We begin with a 94-residue helical minibinder and its target, an HTH LytTR-type domain-containing protein from Idiomarinaceae.

The target sequence: MTTPINYIPVKSIGRIRFIAVDDIVWIKGAANYVEIHLPDGMVLHRETLSSLEERLDPELFVRVHRSAIVNIEHLHEITSELGRYSLVELKNGQEIRIGNAYRRDLFQSLGLDAVS

The starting binder: DEDDDDEDDDADDAAFQSAANFSEKNLASYENGFQVMKQDYRRSGSAEELRDIRTFARRFRRRYRRNRSKISGASNAYARRLISAMQQFLAEQQ

Backbone model:
């Protein structure tokens, strides 16, 4: 049993910036790096999305797409397209399409098991 | 033929509509990421790290092409300089 991290050390030229996990709105994966999206900007961090997912608190961070993890505290609503709930909207206005493979786990995490 | 192994990335980009733009702050973040990747590659000489830079450059260029009509003049110039810098770096590694 591992303890979730509280911050992410992000390397830049000549410094390491410590990003508090609580400040993270959502994370976009791109192969061997992620975009960590904060309320006031974004930073690039070299780690795979899967590796980072294992280190984050699964009660707060849920995978919604193969390339996206969201912080549930920043979730605003889930909306429908063509009669089916398929888009996550975050409190900052970001929209993310729900990946089919991730729908069941996402809805279960939100207590929405019967919704499709 | 430039990006035939990126079809999955195209679908991913479509899933993340909109709020992403090419602000100077975001461009600076991409530039910083490029500089860190270059530093890591210069230390290691790893083929994997060079492949990561090539993939990063390709994805950034594609995202730029999709959004360039929405980008302000100053941000457009910055994005083009970053693309040129990445392409030049990669050409020098051949």
């Amino acid at each position: 049993m591992t303890t979730p991290i509280n911050y992410i050390p992000v390397k830049s030229i000549g410094r390491i910036r410590f990003i508090a996990v609580d400040d993270i709105v959502w994370i976009k994966g791109a192969a061997n790096y992620v975009e960590i999206h904060l309320p006031d900007g974004m930073v690039l961090h070299r780690e795979t999305l899967s590796s980072l997912e294992e280190r984050l608190d699964p009660e707060l961070f849920v995978r919604v797409h193969r390339s996206a993890i969201v912080n549930i505290e920043h979730l605003h609503e889930i909306t429908s397209e063509l009669g089916r709930y398929s888009l996550v909207e975050l409190k900052n206005g970001q929209e993310i399409r729900i990946g089919n493979a991730y729908r069941r786990d996402l809805f279960q995490s939100l207590g929405l098991d019967a919704v499709s | 033929d430039e990006d035939d192994d990126d079809e999955d990335d195209d679908a991913d980009d479509a899933a993340f509509q909109s709020a992403a733009n090419f602000s100077e702050k975001n461009l600076a973040s991409y530039e910083n990421g490029f500089q860190v990747m270059k530093q890591d590659y210069r230390r290691s000489g790893s083929a994997e790290e060079l492949r990561d830079i090539r993939t990063f450059a390709r994805r950034f260029r594609r995202r730029y092409r999709r959004n360039r009509s929405k980008i302000s003049g100053a941000s457009n110039a910055y994005a083009r300089r970053l693309i040129s810098a990445m392409q030049q770096f990669l050409a020098e590694q051949q």

The binder's acidic first helix sits by the target's His65 and Arg66, and the following loop rests on a patch around target Trp26. Its second helix lies against target residues 11 to 13 and Met42, while its third reaches target Asn32, Leu44 and Arg46.

All the structures and binding changes here are computed predictions, not observations. Each variant is built on the best design so far, which we call the baseline.

## Variant 1: binder position 17

We start in the loop with p.Gln17Asn, where the glutamine only grazes target Gln94. In the prediction, this edit leaves the binder no more or less sticky. The shorter asparagine finds no lasting partner, and there was apparently little to lose.

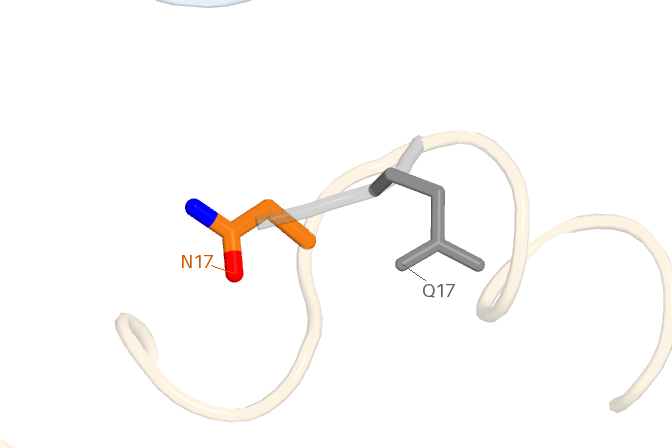
Here is p.Gln17Asn, with the old side chain gray and the new one orange; target residues would be blue, but none is close enough to draw. In every panel, a dashed line is a polar contact in that particular model; the text counts only contacts that most of the models share.

## Variant 2: binder position 59

In the third helix, p.Arg59Lys replaces an arginine lying against target Ala30. The model expects binding to hold. Lysine keeps the charge and just brushes target Ala30, Ala31 and Tyr33, so the arginine's packing seems dispensable.

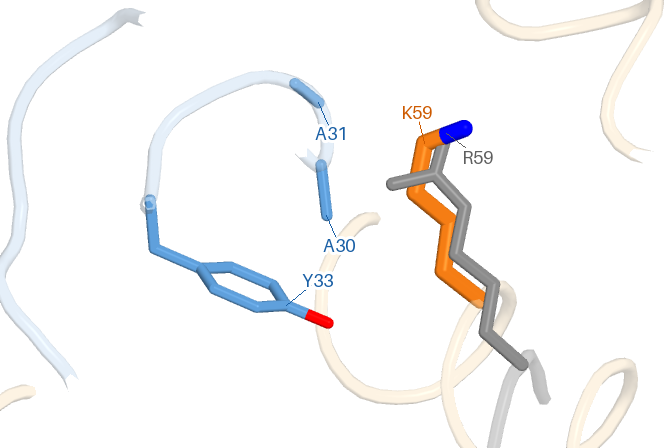
We see p.Arg59Lys beside target Ala30, Ala31 and Tyr33.

## Variant 3: binder position 8

Next comes p.Asp8Gln, in the first helix, where the aspartate's backbone hydrogen-bonds to target Arg66. By the calculation, this probably makes no difference to binding. Glutamine rests against that arginine instead, perhaps an even exchange, and we keep aspartate in the baseline.

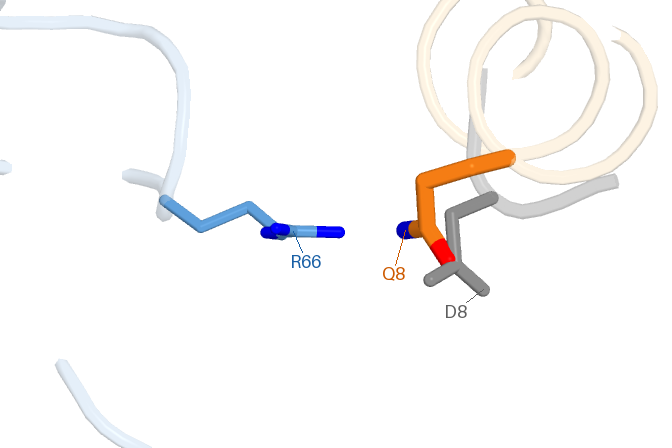
This is p.Asp8Gln with target Arg66.

## Variant 4: binder position 12

One turn along, p.Asp12Glu lengthens an acid that touches target His65 and forms a salt bridge with Arg66. The modelled binder comes out about as sticky as before. Glutamate keeps the bridge and trades target His65 for packing and a hydrogen bond at Ser67. Either acid seems able to supply the charge.

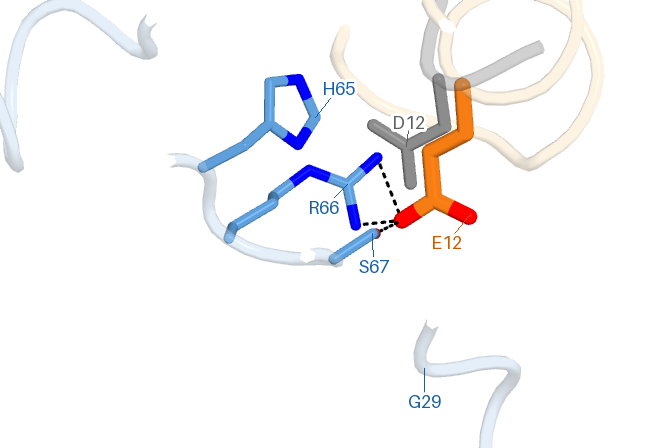
The view shows p.Asp12Glu among target Gly29, His65, Arg66 and Ser67.

## Variant 5: binder position 16

Back in the loop, p.Phe16Gln removes a ring that contacts target Trp26, Lys28, His65, Ser67, Ala68 and Ile96. The model expects binding to stay level. Glutamine still leans on target Trp26 and Lys28, hydrogen-bonds to Ser67, and reaches Gln94 through a backbone hydrogen bond. These polar contacts may make up for the lost ring.

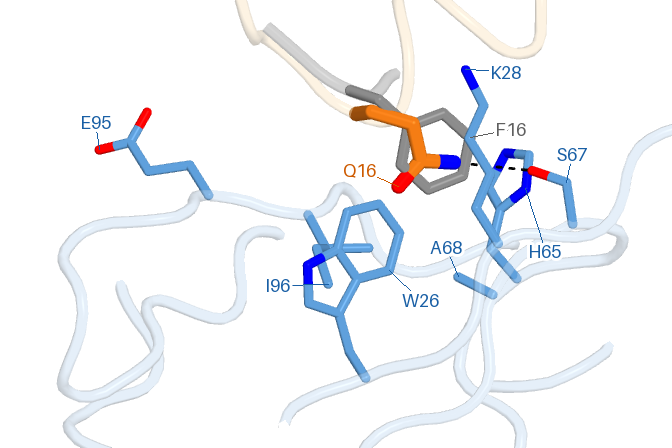
Around p.Phe16Gln are target Trp26, Lys28, His65, Ser67, Ala68, Glu95 and Ile96.

## Variant 6: binder position 19

With p.Ala19Ser, we add a hydroxyl to a loop residue that has no regular contact with the target. This is predicted to make no difference to binding. Serine finds no partner either, which probably explains the result.

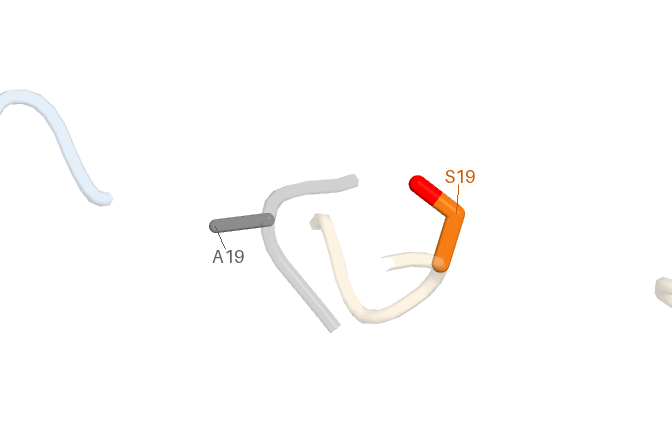
For p.Ala19Ser, the old binder is laid onto the new pose, with no target residue near enough to draw.

## Variant 7: binder position 16

Now p.Phe16Val puts a small, branched side chain where the ring spreads over the target's Trp26 patch. In the model, this renders the binder stickier, and it becomes the baseline. Valine keeps target Trp26, Lys28 and Ile96, while binder Asp12 gains contact with target Ser67. A compact hydrophobic group may settle here more comfortably than a ring, even though it touches less.

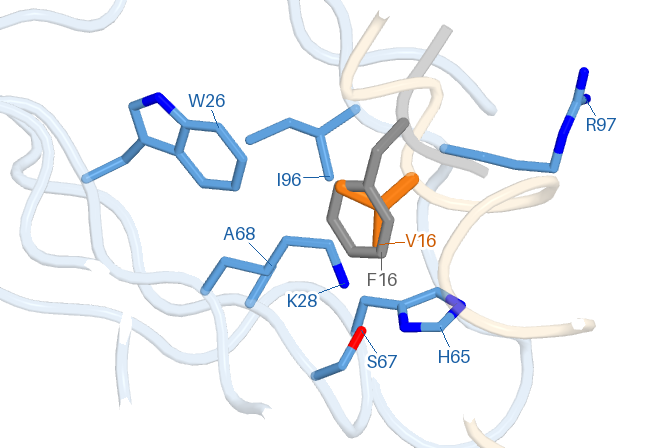
We see p.Phe16Val among target Trp26, Lys28, His65, Ser67, Ala68, Ile96 and Arg97.

## Variant 8: binder position 30

In the second helix, p.Tyr30Arg replaces a tyrosine that hydrogen-bonds to target Glu35 and lies on Met42. The model expects binding to fall, so tyrosine stays. Arginine forms a salt bridge with target Glu35 and still touches Met42, but the pose shifts: binder Asp8 loses target Arg66, while binder Asp13 and Ala14 engage target Arg97. The contacts give no clear cause, though a flat ring may suit the methionine better than a flexible, charged chain.

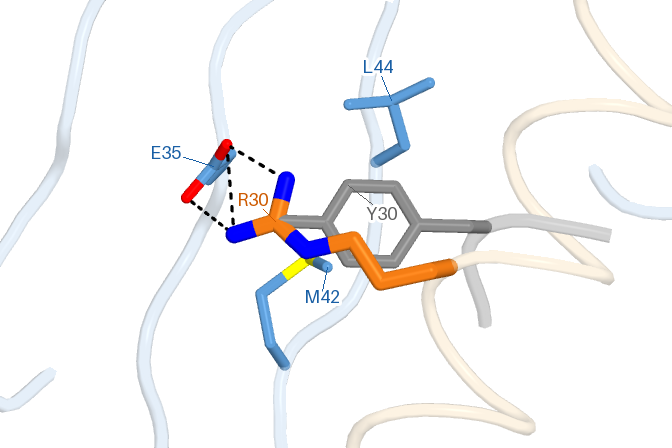
Here is p.Tyr30Arg with target Glu35, Met42 and Leu44.

## Variant 9: binder position 2

Near the amino terminus, p.Glu2Asp shortens an acid with no settled target contact. The computed effect on binding is probably negligible. Aspartate carries the same charge and likewise stays off the interface.

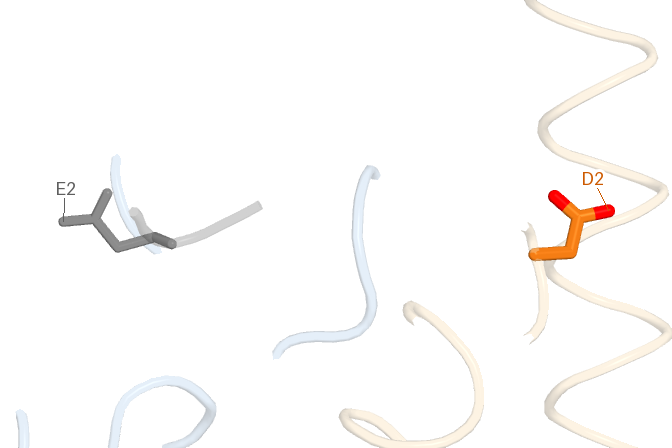
The old binder is overlaid on the new pose for p.Glu2Asp, with no target residue close enough to show.

## Variant 10: binder position 32

In the second helix, p.Asn32Glu adds a charge where the binder's asparagine touches target Ser12 and hydrogen-bonds to the backbone of Ile13. The edit is predicted to make the binder stickier, and we carry it forward.

Glutamate hydrogen-bonds to target Ser12 and forms a salt bridge with Arg15, a plausible source of the gain. The pose also moves, however. Binder Asp8 loses its hold on target Arg66, binder Ala14 meets target His65 and Arg97, and binder Ala15 meets target Trp26, so the benefit may not be purely local.

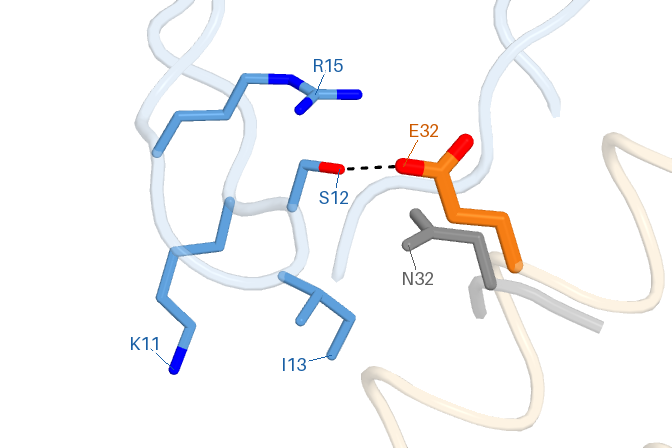
This is p.Asn32Glu beside target Lys11, Ser12, Ile13 and Arg15.

## Variant 11: binder position 16

Next, p.Val16Ile adds a carbon to the loop valine, which now rests on target Glu95 and pairs with its backbone. The model expects binding to hold, and valine stays. Isoleucine contacts target Trp26, Lys28 and Ser67 as the pose shifts, reconnecting binder Asp8 to target Arg66 at the expense of the contacts from binder Ala14 and Ala15. Both branched side chains seem to suit this spot.

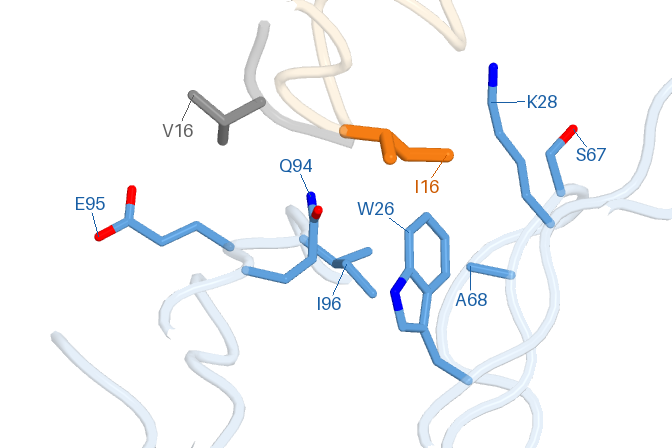
Around p.Val16Ile are target Trp26, Lys28, Ser67, Ala68, Gln94, Glu95 and Ile96.

## Variant 12: binder position 52

In the third helix, p.Asp52Ala trims an aspartate that touches target Asn32 and Tyr33, hydrogen-bonds to that asparagine, and forms a salt bridge with target Arg46. The prediction is that this impairs binding, so we keep aspartate. Alanine retains only target Tyr33, and binder Glu48 also loses its hydrogen bond to target Asn32. The carboxylate appears to hold a small polar network together.

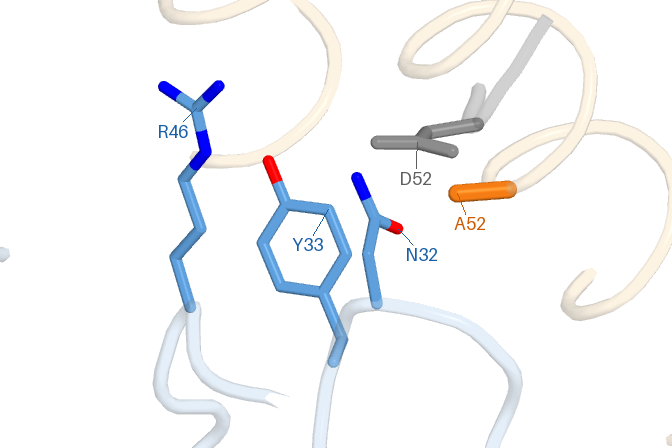
We see p.Asp52Ala with target Asn32, Tyr33 and Arg46.

## Variant 13: binder position 40

With p.Asp40Ile, a hydrophobic side chain replaces the second-helix acid paired with target Lys11. The modelled binder is neither more nor less sticky, and the baseline stands. Isoleucine lies against target Arg46, binder Arg43 no longer sits close to the like-charged target Lys11, and new polar contacts form elsewhere. Together, these may offset the missing salt bridge.

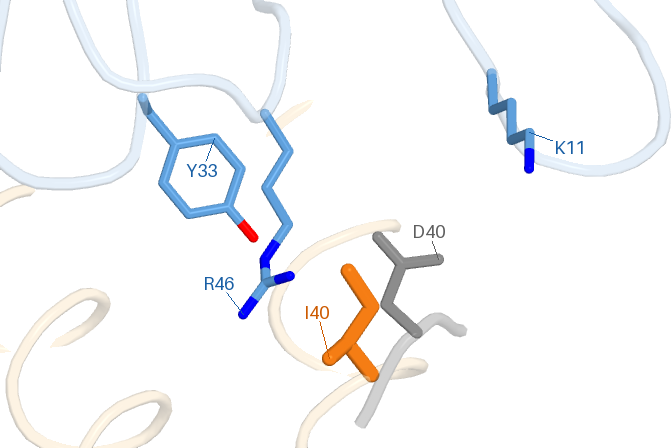
The view shows p.Asp40Ile with target Lys11, Tyr33 and Arg46.

## Variant 14: binder position 29

Also in the second helix, p.Ser29Gly removes a side chain that touches target Met42 and hydrogen-bonds to its backbone. The model expects binding to rise, and glycine joins the baseline. It only skims target Met42, and binder Lys25 loses a hydrogen bond to the backbone of target Asp40, but binder Met37 now reaches target Leu44. Less bulk may let the helix seat better, although the contacts alone don't settle it.

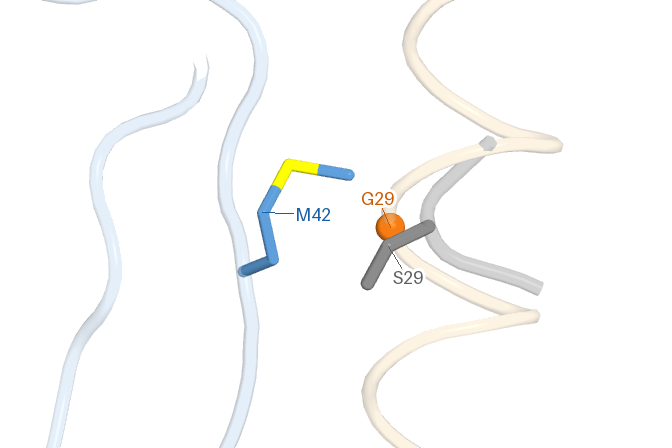
Here is p.Ser29Gly next to target Met42.

## Variant 15: binder position 3

At the amino terminus again, p.Asp3Glu lengthens an acid that has no stable partner on the target. Predicted binding is essentially unaffected. Glutamate finds no partner either, so side-chain length probably matters little here.

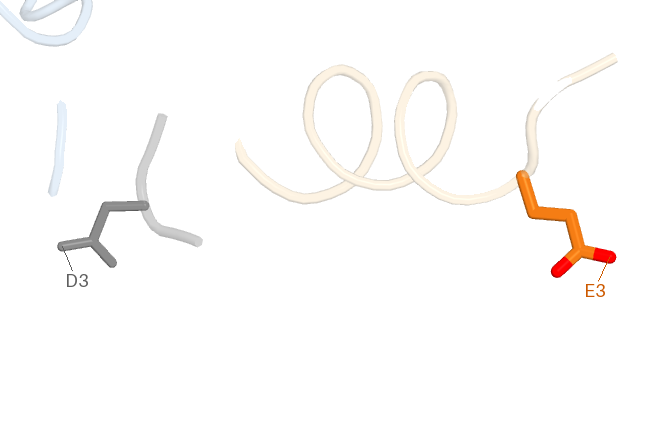
For p.Asp3Glu, the old binder is superposed on the new pose, and no target residue lies close enough to draw.

## Variant 16: binder position 8

We revisit p.Asp8Gln, on a baseline where the aspartate only grazes target Arg66. This time the edit renders the binder stickier in the model, and we adopt it. Glutamine both lies against target Arg66 and hydrogen-bonds to it. Binder Asp12 regains target Ser67, and binder Ala15 takes over from Ala14 against target His65, pairing with the backbone of Arg97.

Why was the same edit neutral earlier? Aspartate then had a hydrogen bond to give up, whereas here the longer glutamine may restore a contact that has slackened.

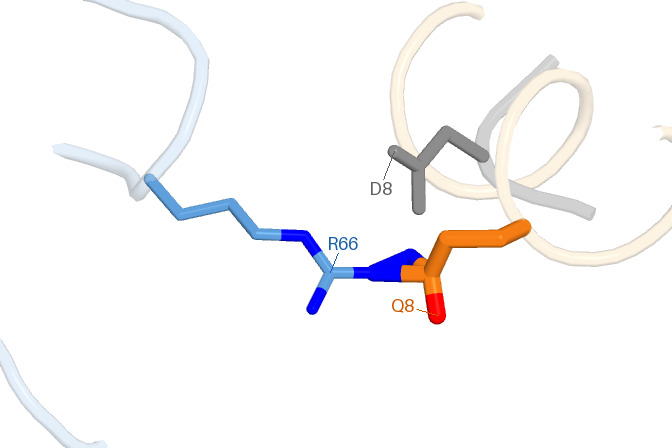
This is p.Asp8Gln on the current baseline, with target Arg66.

## Variant 17: binder position 52

We also return to p.Asp52Ala, with the aspartate still engaging target Asn32, Tyr33 and Arg46. The model expects binding to fall, and aspartate remains. Again alanine keeps only target Tyr33, and now the pose shifts, loosening the packing of binder Gln8, Asp12 and Ala15. A predicted loss on two baselines suggests that the acid's hydrogen bond and salt bridge matter.

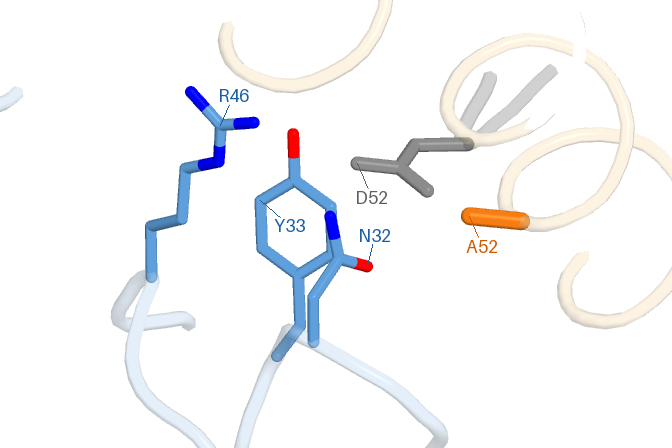
We see p.Asp52Ala on this baseline, beside target Asn32, Tyr33 and Arg46.

## What this target wants

Our best design is variant 16, which carries p.Asp8Gln, p.Phe16Val, p.Ser29Gly and p.Asn32Glu. It is predicted to bind far better than the starting design, and its interface is modelled with confidence.

Its sequence: DEDDDDEQDDADDAAVQSAANFSEKNLAGYEEGFQVMKQDYRRSGSAEELRDIRTFARRFRRRYRRNRSKISGASNAYARRLISAMQQFLAEQQ

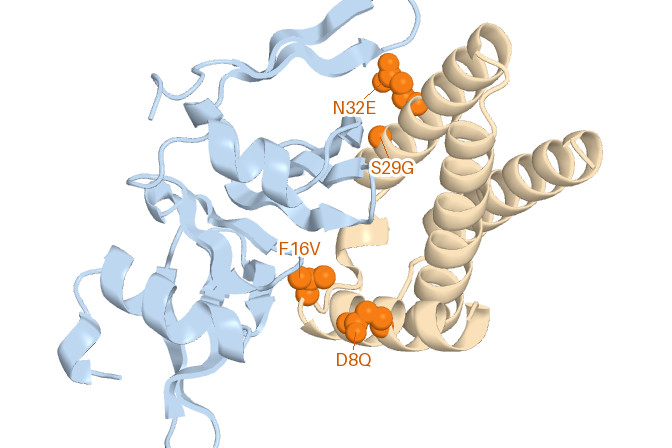
The whole final complex has the target in pale blue and the binder in pale orange, with side chains that differ from the start as orange spheres.

The predictions favor aspartate at binder position 52, facing target Asn32 and Arg46, and tyrosine at binder position 30, against target Glu35 and Met42. They favor a compact, branched hydrophobic residue at binder position 16 for the target's Trp26 patch, and glycine over serine at binder position 29. Glutamate suits binder position 32, where it keeps its hydrogen bond to target Ser12, though its bridge to Arg15 does not persist. Beside target Arg66, either acid serves at binder position 12, and glutamine helps at position 8 once the other edits are present.

Binder positions 2, 3, 17, 19, 40 and 59 tolerate the edits we tried. What the predictions argue against is stripping the acid from binder position 52, or trading the ring at binder position 30 for arginine, even though that offers a new salt bridge.